The target is a PRC-barrel domain-containing protein from Thermoplasma: MMDFYSRLIEKPVMSSSGEIIGHVKNFSIDEKWNIVTMIASPASKKYENLPTDDDGNFLIPMANVNVGKDAIVVMNIESIKRSVKQDQGIDPQWFHQ

The starting binder is a nanobody, numbered sequentially along its chain: QVQLVESGGGLVQAGASLRLSCAASGSDDALNNSIMGWYRQAPGKQRELVAAIFYVFGITNYADSVKGRFTISRDRAKNMVYLQMNSLKPEDTAVYYCNFRHINPARGEESWGQGTQVTVSS

Predicted starting complex, target first:
Amino acid sequence: MMDFYSRLIEKPVMSSSGEIIGHVKNFSIDEKWNIVTMIASPASKKYENLPTDDDGNFLIPMANVNVGKDAIVVMNIESIKRSVKQDQGIDPQWFHQ
Amino acid sequence: QVQLVESGGGLVQAGASLRLSCAASGSDDALNNSIMGWYRQAPGKQRELVAAIFYVFGITNYADSVKGRFTISRDRAKNMVYLQMNSLKPEDTAVYYCNFRHINPARGEESWGQGTQVTVSS
Repeated sequence: MMDFYSRLIEKPVMSSSGEIIGHVKNFSIDEKWNIVTMIASPASKKYENLPTDDDGNFLIPMANVNVGKDAIVVMNIESIKRSVKQDQGIDPQWFHQ
Repeated sequence: QVQLVESGGGLVQAGASLRLSCAASGSDDALNNSIMGWYRQAPGKQRELVAAIFYVFGITNYADSVKGRFTISRDRAKNMVYLQMNSLKPEDTAVYYCNFRHINPARGEESWGQGTQVTVSS
């Protein structure tokens, strides 16, 4: 039996061209409860230039995210740049069911 | 634009339960890309966040004052969000508002319901 969090983690994250980027792991929010970043476990080394957390998970701005019927699609992935300081201080783990 | 209608408020005694409902009118795309939530406002106080849910995933968060007593949930087939309020206290007396926000901040979409009164007598 899978727990609820395992089912959420399994949802695929894909590029707009249909390539698998990874799988949803969690989301971070700001102090006003806006979701700001999707945290995704990597499924391919092709996207190593994306911003990552300390565990190597991709940090994808929610402005680039669209939740589709069967997958989460990352739009304009080429515009996402690694930022040394932009994502510091984000705590991705406080969401729960 | 997503429209929201709350229901389920009323007058109850302390210790009772109520279930609030929020009916959302909007496309599946809009709701699946949303955070929905409940806020409350007591007379003379600022509106405060009570509970929120990432609609598509069912991931929730709560204000400390209601943790363990209130549960937010949703029914995606019916476009409904619920707030189950157990062990109600007089301090929970407020107008309760349903809120919708799109997850993409560039879209900037936000909607509020007109509110439903909850009154808890001692």

Every structure here, and every gain, loss or tie, is computed rather than measured.

## Round 1: positions 54 and 57

Phe54→Leu + Phe57→Tyr, applied to the starting binder, yields a far looser predicted binder. In CDR2, Phe54 rests against target Phe27 and Ile35, and Phe57 against target Leu8, Lys11, Phe27 and Ile72. The variant has no reliable pose. Losing a ring or adding a hydroxyl could each disturb this largely hydrophobic patch.

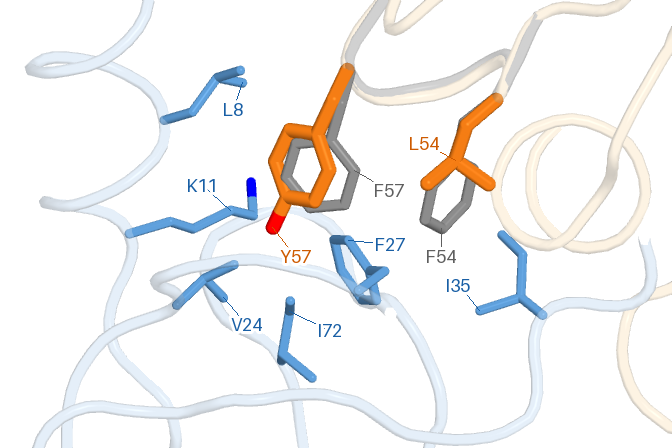
Phe54→Leu + Phe57→Tyr overlaid on the parent pose near target Phe27, Ile35 and Ile72, with old side chains gray, new ones orange and target residues blue. Each close-up shows one of several predicted models, with close polar atoms joined by dashes; the description keeps to bonds found in a majority of the models.

## Round 2: position 60

Judged against the parent sequence, the Thr60→Val variant's predicted hold is about the same. Binder Thr60 makes a backbone-to-backbone hydrogen bond with target His96, while valine keeps no steady contact. That bond appears dispensable, and the parent stays.

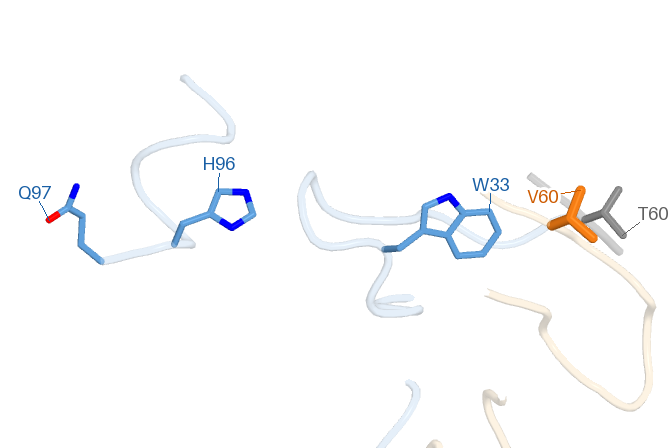
Thr60→Val with target Trp33, His96 and Gln97.

## Round 3: positions 59 and 104

For Ile59→Met + Asn104→Leu, the computed outcome is strongly negative for binding. Binder Ile59 lies against target Phe27 and Phe95, and Asn104, in CDR3, hydrogen-bonds to the backbone of target Ala63. Leucine cannot make that bond, but with two edits and no dependable pose, the cause stays open.

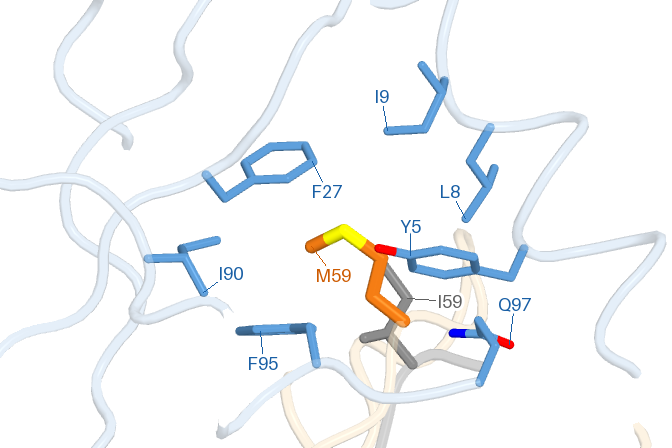
Ile59→Met with target Tyr5, Phe27 and Phe95.

## Round 4: positions 29 and 60

Should Asp29→Phe + Thr60→Glu be made, recognition of the target is predicted to deteriorate. Asp29, in CDR1, only grazes target Asn66 and Val67, and Thr60 bonds through its backbone. The variant's placement is uncertain, and these modest contacts do not explain the loss.

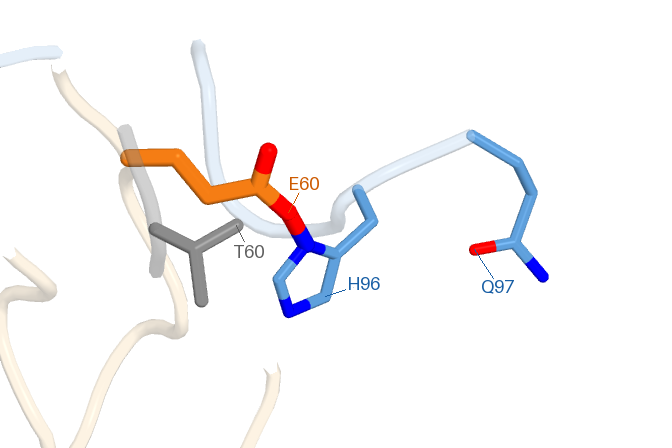
Thr60→Glu with target His96 and Gln97.

## Round 5: position 54

Phe54→Leu, applied alone, yields a much looser predicted binder, with no convincing pose. This edit is therefore enough to reproduce the loss in round 1. Leucine is still hydrophobic, so target Phe27 and Ile35 probably need the size and flat face of the phenyl ring.

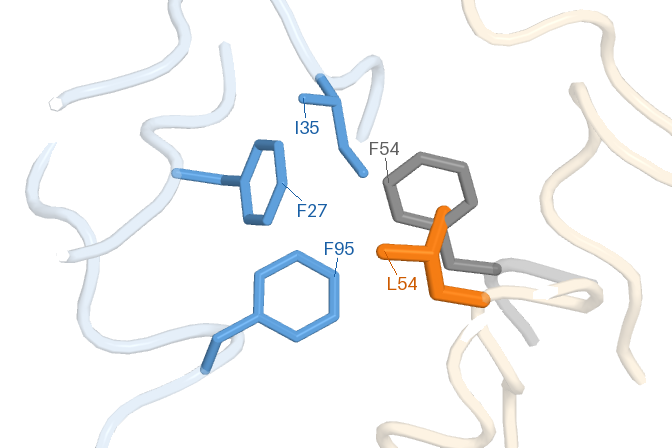
Phe54→Leu with target Phe27, Ile35 and Phe95.

## Round 6: position 61

Against the parent sequence, the Asn61→Ile variant's modelled hold is far looser. Binder Asn61 sits against target Trp33, and with isoleucine the complex no longer settles. A branched, nonpolar side chain may fit poorly here, even beside an aromatic ring.

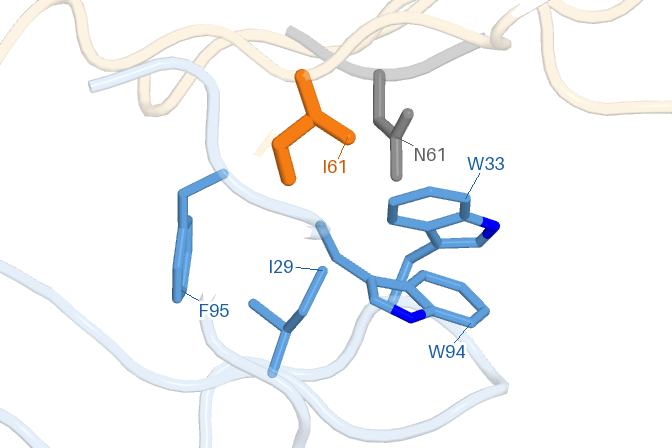
Asn61→Ile with target Ile29, Trp33, Trp94 and Phe95.

## Round 7: positions 59 and 60

Ile59→Met + Thr60→Val computes as positive for binding, and becomes the parent sequence. Met59 keeps target Phe27 and exchanges Phe95 for Tyr5. Val60 has no steady contact, and binder Arg101 loses its hydrogen bond to the backbone of target Trp33.

Since Val60 alone is neutral, the gain points to methionine, whose long, flexible chain may adapt better to the aromatic surface. That also casts suspicion on Leu104 in round 3.

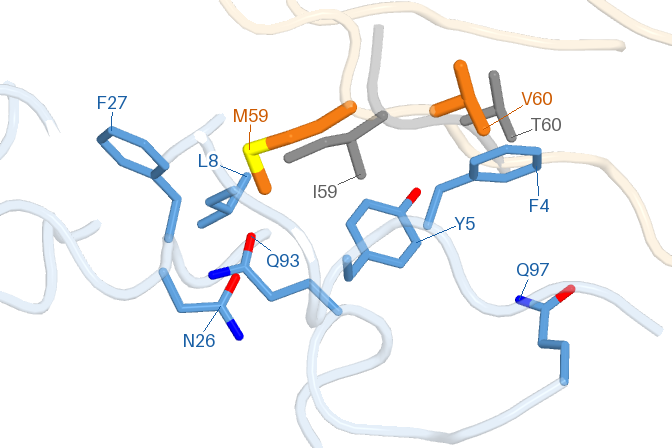
Ile59→Met + Thr60→Val with target Tyr5, Phe27 and Gln97.

## Round 8: positions 57 and 104

With Phe57→Trp + Asn104→Met, predicted recognition deteriorates sharply, leaving no trustworthy pose. Tryptophan may crowd the site that Phe57 fills among target Lys11, Phe27 and Ile72. Methionine cannot replace Asn104's hydrogen bond to target Ala63. Either edit could be responsible.

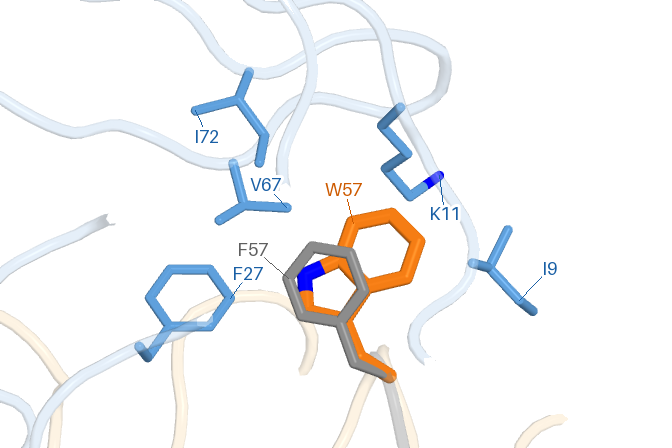
Phe57→Trp overlaid on the parent pose, with target Lys11, Phe27 and Ile72.

## Round 9: positions 61 and 104

Asn61→Asp + Asn104→Asp yields a far looser predicted binder that cannot be placed with confidence. Both edits preserve shape but add negative charge. Asn61 lies against target Ile29 and Trp33, where burying a charge would be costly. At 104, aspartate lacks the amide donor that probably bonds to target Ala63. The two effects cannot be separated.

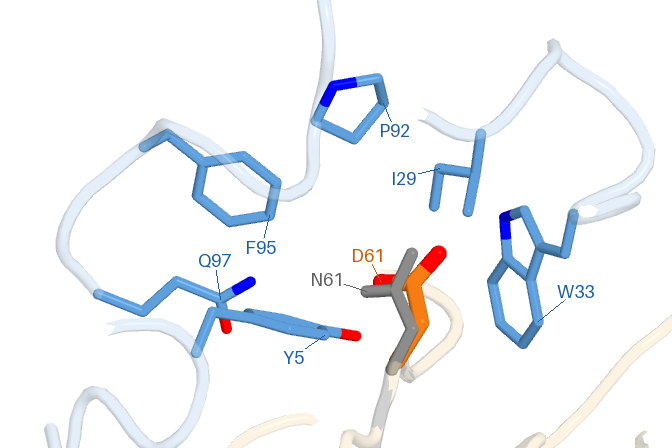
Asn61→Asp overlaid on the parent pose, with target Ile29, Trp33 and Phe95.

## Round 10: position 54

Judged against the parent sequence, the Phe54→Trp variant's predicted hold is much looser. Phe54's packing on target Phe27 and Ile35 gives way to an unresolved pose. With both leucine and tryptophan disfavored, this site seems to select for shape as well as hydrophobicity.

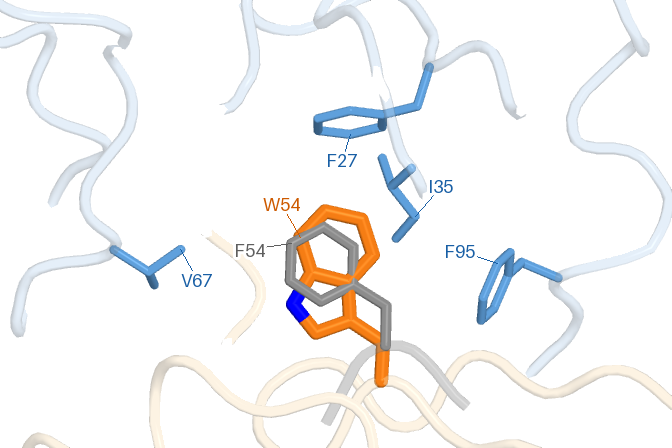
Phe54→Trp with target Phe27, Ile35 and Val67.

## Round 11: positions 59 and 60

The computed outcome of Met59→Trp + Val60→Phe is roughly flat, so the parent stays. Trp59 leaves target Tyr5 and spreads across Val24, Lys25, Asn26, Phe27, Phe95 and Gln97. Phe60 packs against target His96 and bonds to its backbone, and binder Arg101 regains its bond to target Trp33. This region accepts bulk, but the wider contact brings no predicted advantage.

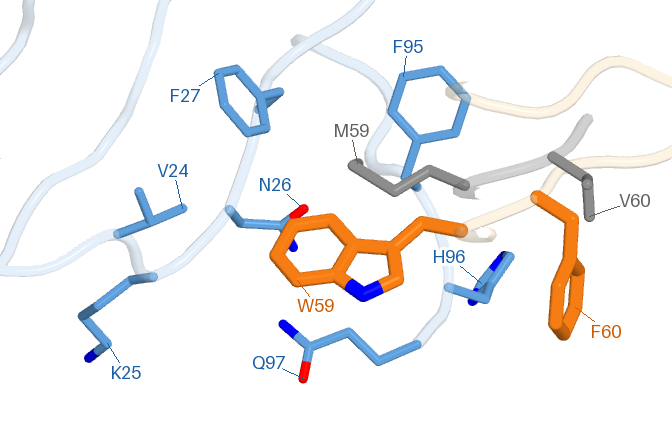
Met59→Trp + Val60→Phe with target Asn26, Phe27, Phe95 and His96.

## Round 12: position 103

Should Ile103→Val be made, recognition is expected to improve, and the edit is carried forward. This CDR3 residue keeps target Met62 and now also touches target Ile35, while the binder's own Ile35 loses contact with target Asn34. Removing one carbon may let the loop sit closer to the hydrophobic surface.

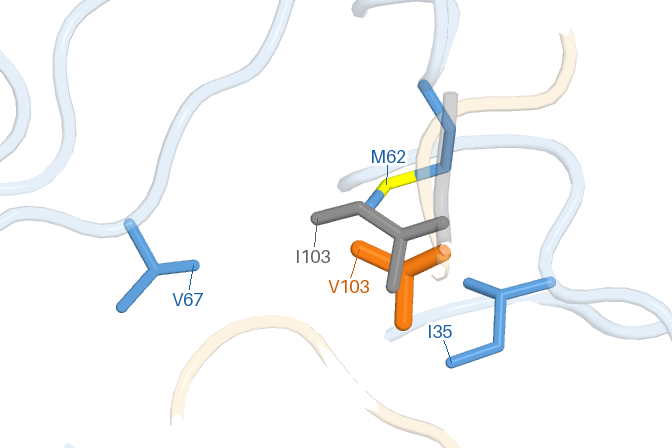
Ile103→Val with target Ile35, Met62 and Val67.

## Round 13: positions 30 and 35

Ala30→Leu + Ile35→Ser, both in CDR1, yields a tighter predicted binder and the next parent sequence. Position 30 has no steady contact before or after. Binder Ile35 packs against target Ile35 and Phe95, whereas serine only brushes target Ile35.

Elsewhere, binder Phe57 gains target Val67 and Met59 gains target Trp94, while Val103 loses target Ile35. The interface may be reseating around CDR2, but neither edit can be credited alone.

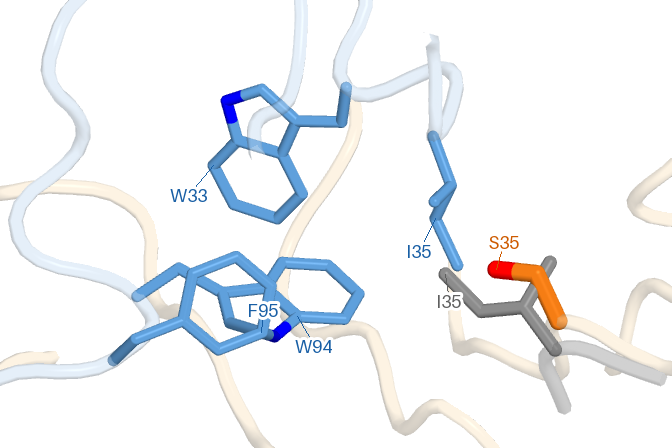
Binder Ile35→Ser with target Trp33, Ile35, Trp94 and Phe95.

## Round 14: positions 101 and 103

Compared with the parent sequence, the Arg101→Thr + Val103→Tyr variant's modelled hold is far looser, and its pose is unclear. Threonine is probably too short to keep Arg101's hydrogen bond to target Asn34. Tyrosine may be too large for Val103's place against target Met62.

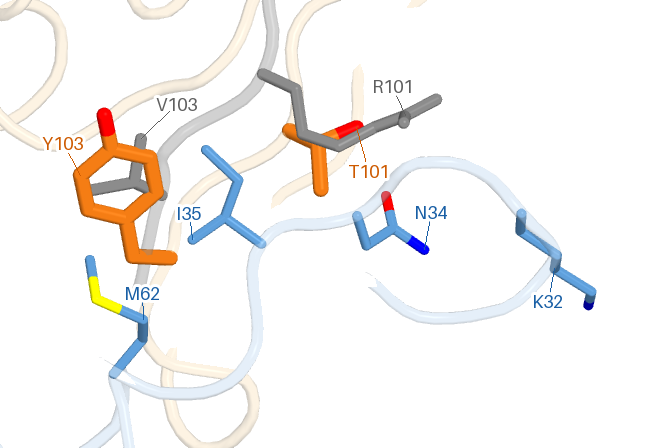
Arg101→Thr + Val103→Tyr with target Lys32, Asn34, Ile35 and Met62.

## Round 15: positions 32 and 53

Asn32→Gln + Ile53→Phe computes as strongly negative for binding, with no credible pose. Binder Asn32 only skims target Val67, Gly68 and Lys69, and Ile53 scarcely reaches target Trp94. Such light contacts do not account for the result, though larger side chains might distort the binder's loops.

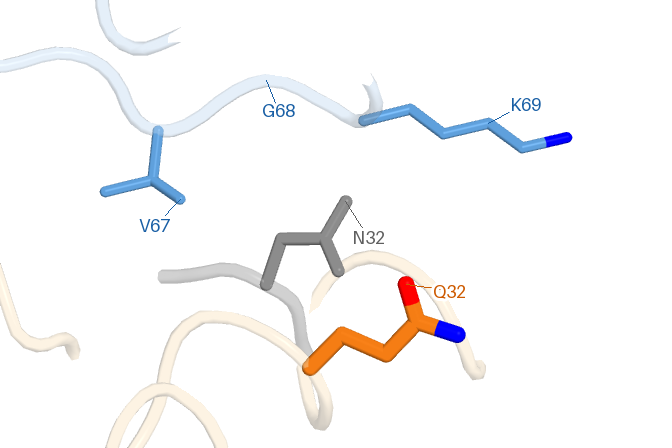
Asn32→Gln with target Val67, Gly68 and Lys69.

## Round 16: position 59

If Met59→Val is made, predicted recognition deteriorates greatly. In the parent sequence, methionine spans target Ile9, Phe27, Trp94 and Phe95, while valine retains only Trp94. The position appears to need enough length to reach Phe27, as isoleucine, methionine and tryptophan all do.

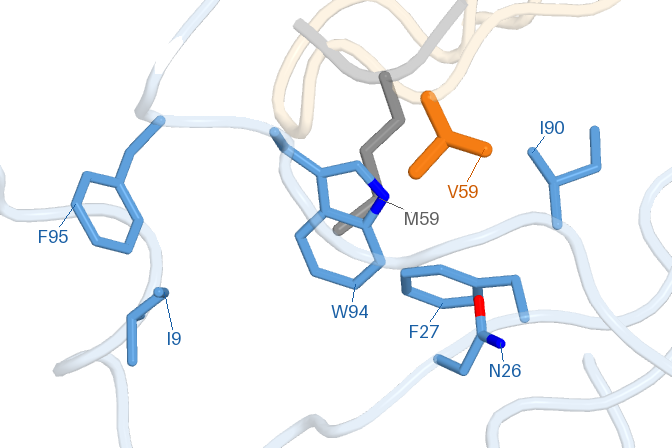
Met59→Val with target Ile9, Phe27, Trp94 and Phe95.

## Round 17: positions 33 and 59

Asn33→His + Met59→Leu yields a much looser predicted binder with no settled pose. Asn33, in CDR1, packs against target Val67 and hydrogen-bonds to its backbone, a geometry that histidine may not match. Leucine also shortens the reach of position 59 into its hydrophobic patch, so the cause is ambiguous.

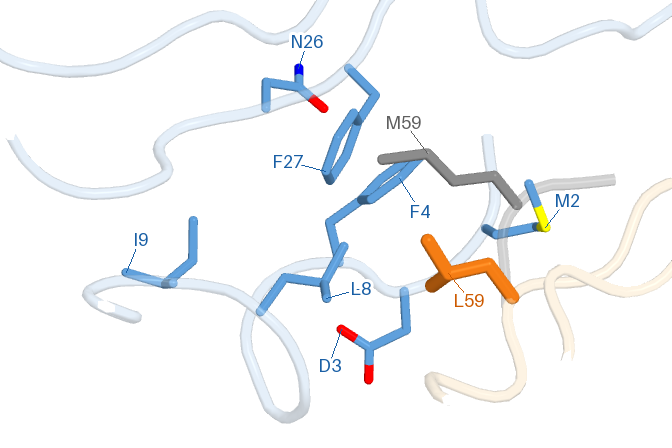
Met59→Leu with target Leu8, Ile9 and Phe27.

## Round 18: positions 52 and 59

Judged against the parent sequence, the Ala52→Val + Met59→Leu variant's predicted hold is about equal, and the parent stays. Val52 keeps alanine's contact with target Trp33. Leu59 retains target Phe27 and Trp94, loses Ile9 and Phe95, and adds His96. Binder Gly58 and Arg74 gain hydrogen bonds to target Gln97, and Val60 meets target Phe95. Leucine is tolerated in this pairing, which makes His33 the likelier problem in round 17.

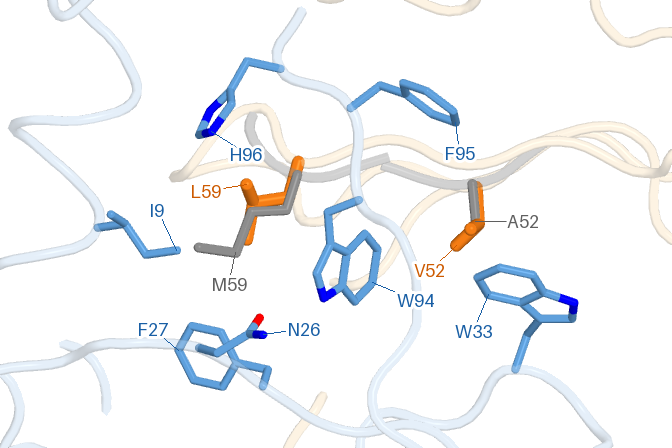
Ala52→Val + Met59→Leu with target Phe27, Trp33, Trp94 and His96.

## The resulting design

The best design comes from round 13 and carries Ala30→Leu + Ile35→Ser + Ile59→Met + Thr60→Val + Ile103→Val. It is predicted to bind far better than the start, with moderate confidence in the modelled interface.

Its sequence is: QVQLVESGGGLVQAGASLRLSCAASGSDDLLNNSSMGWYRQAPGKQRELVAAIFYVFGMVNYADSVKGRFTISRDRAKNMVYLQMNSLKPEDTAVYYCNFRHVNPARGEESWGQGTQVTVSS

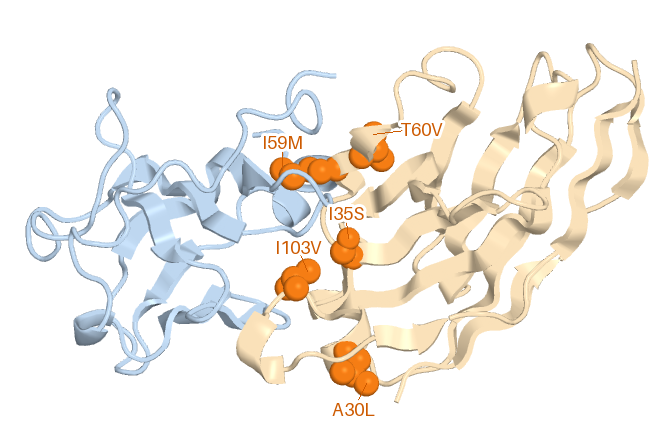
The whole final complex, with the target pale blue, the binder pale orange and side chains that differ from the start as orange spheres.

## What this target wants

The predictions favor a hydrophobic CDR2 gathered around target Phe27. That means phenylalanine at binder positions 54 and 57, and a long nonpolar side chain at 59, preferably methionine, reaching target Ile9, Trp94 and Phe95. Binder Leu49, Ala52 and Asn61 cover target Trp33.

Around this core, they favor keeping three polar anchors on the binder: Asn33 to the backbone of target Val67, Arg101 to target Asn34, and Asn104 to the backbones of target Ala63 and Val65. These are replaced only in paired edits, so their individual importance is inferred. Compact valine suits position 103 against target Met62, and Leu30 with Ser35 is favored as a pair.

The clearest edits to avoid are leucine or tryptophan at 54, valine at 59 and isoleucine at 61. Extra contacts with target His96 and Gln97 bring no predicted gain in the variants tried.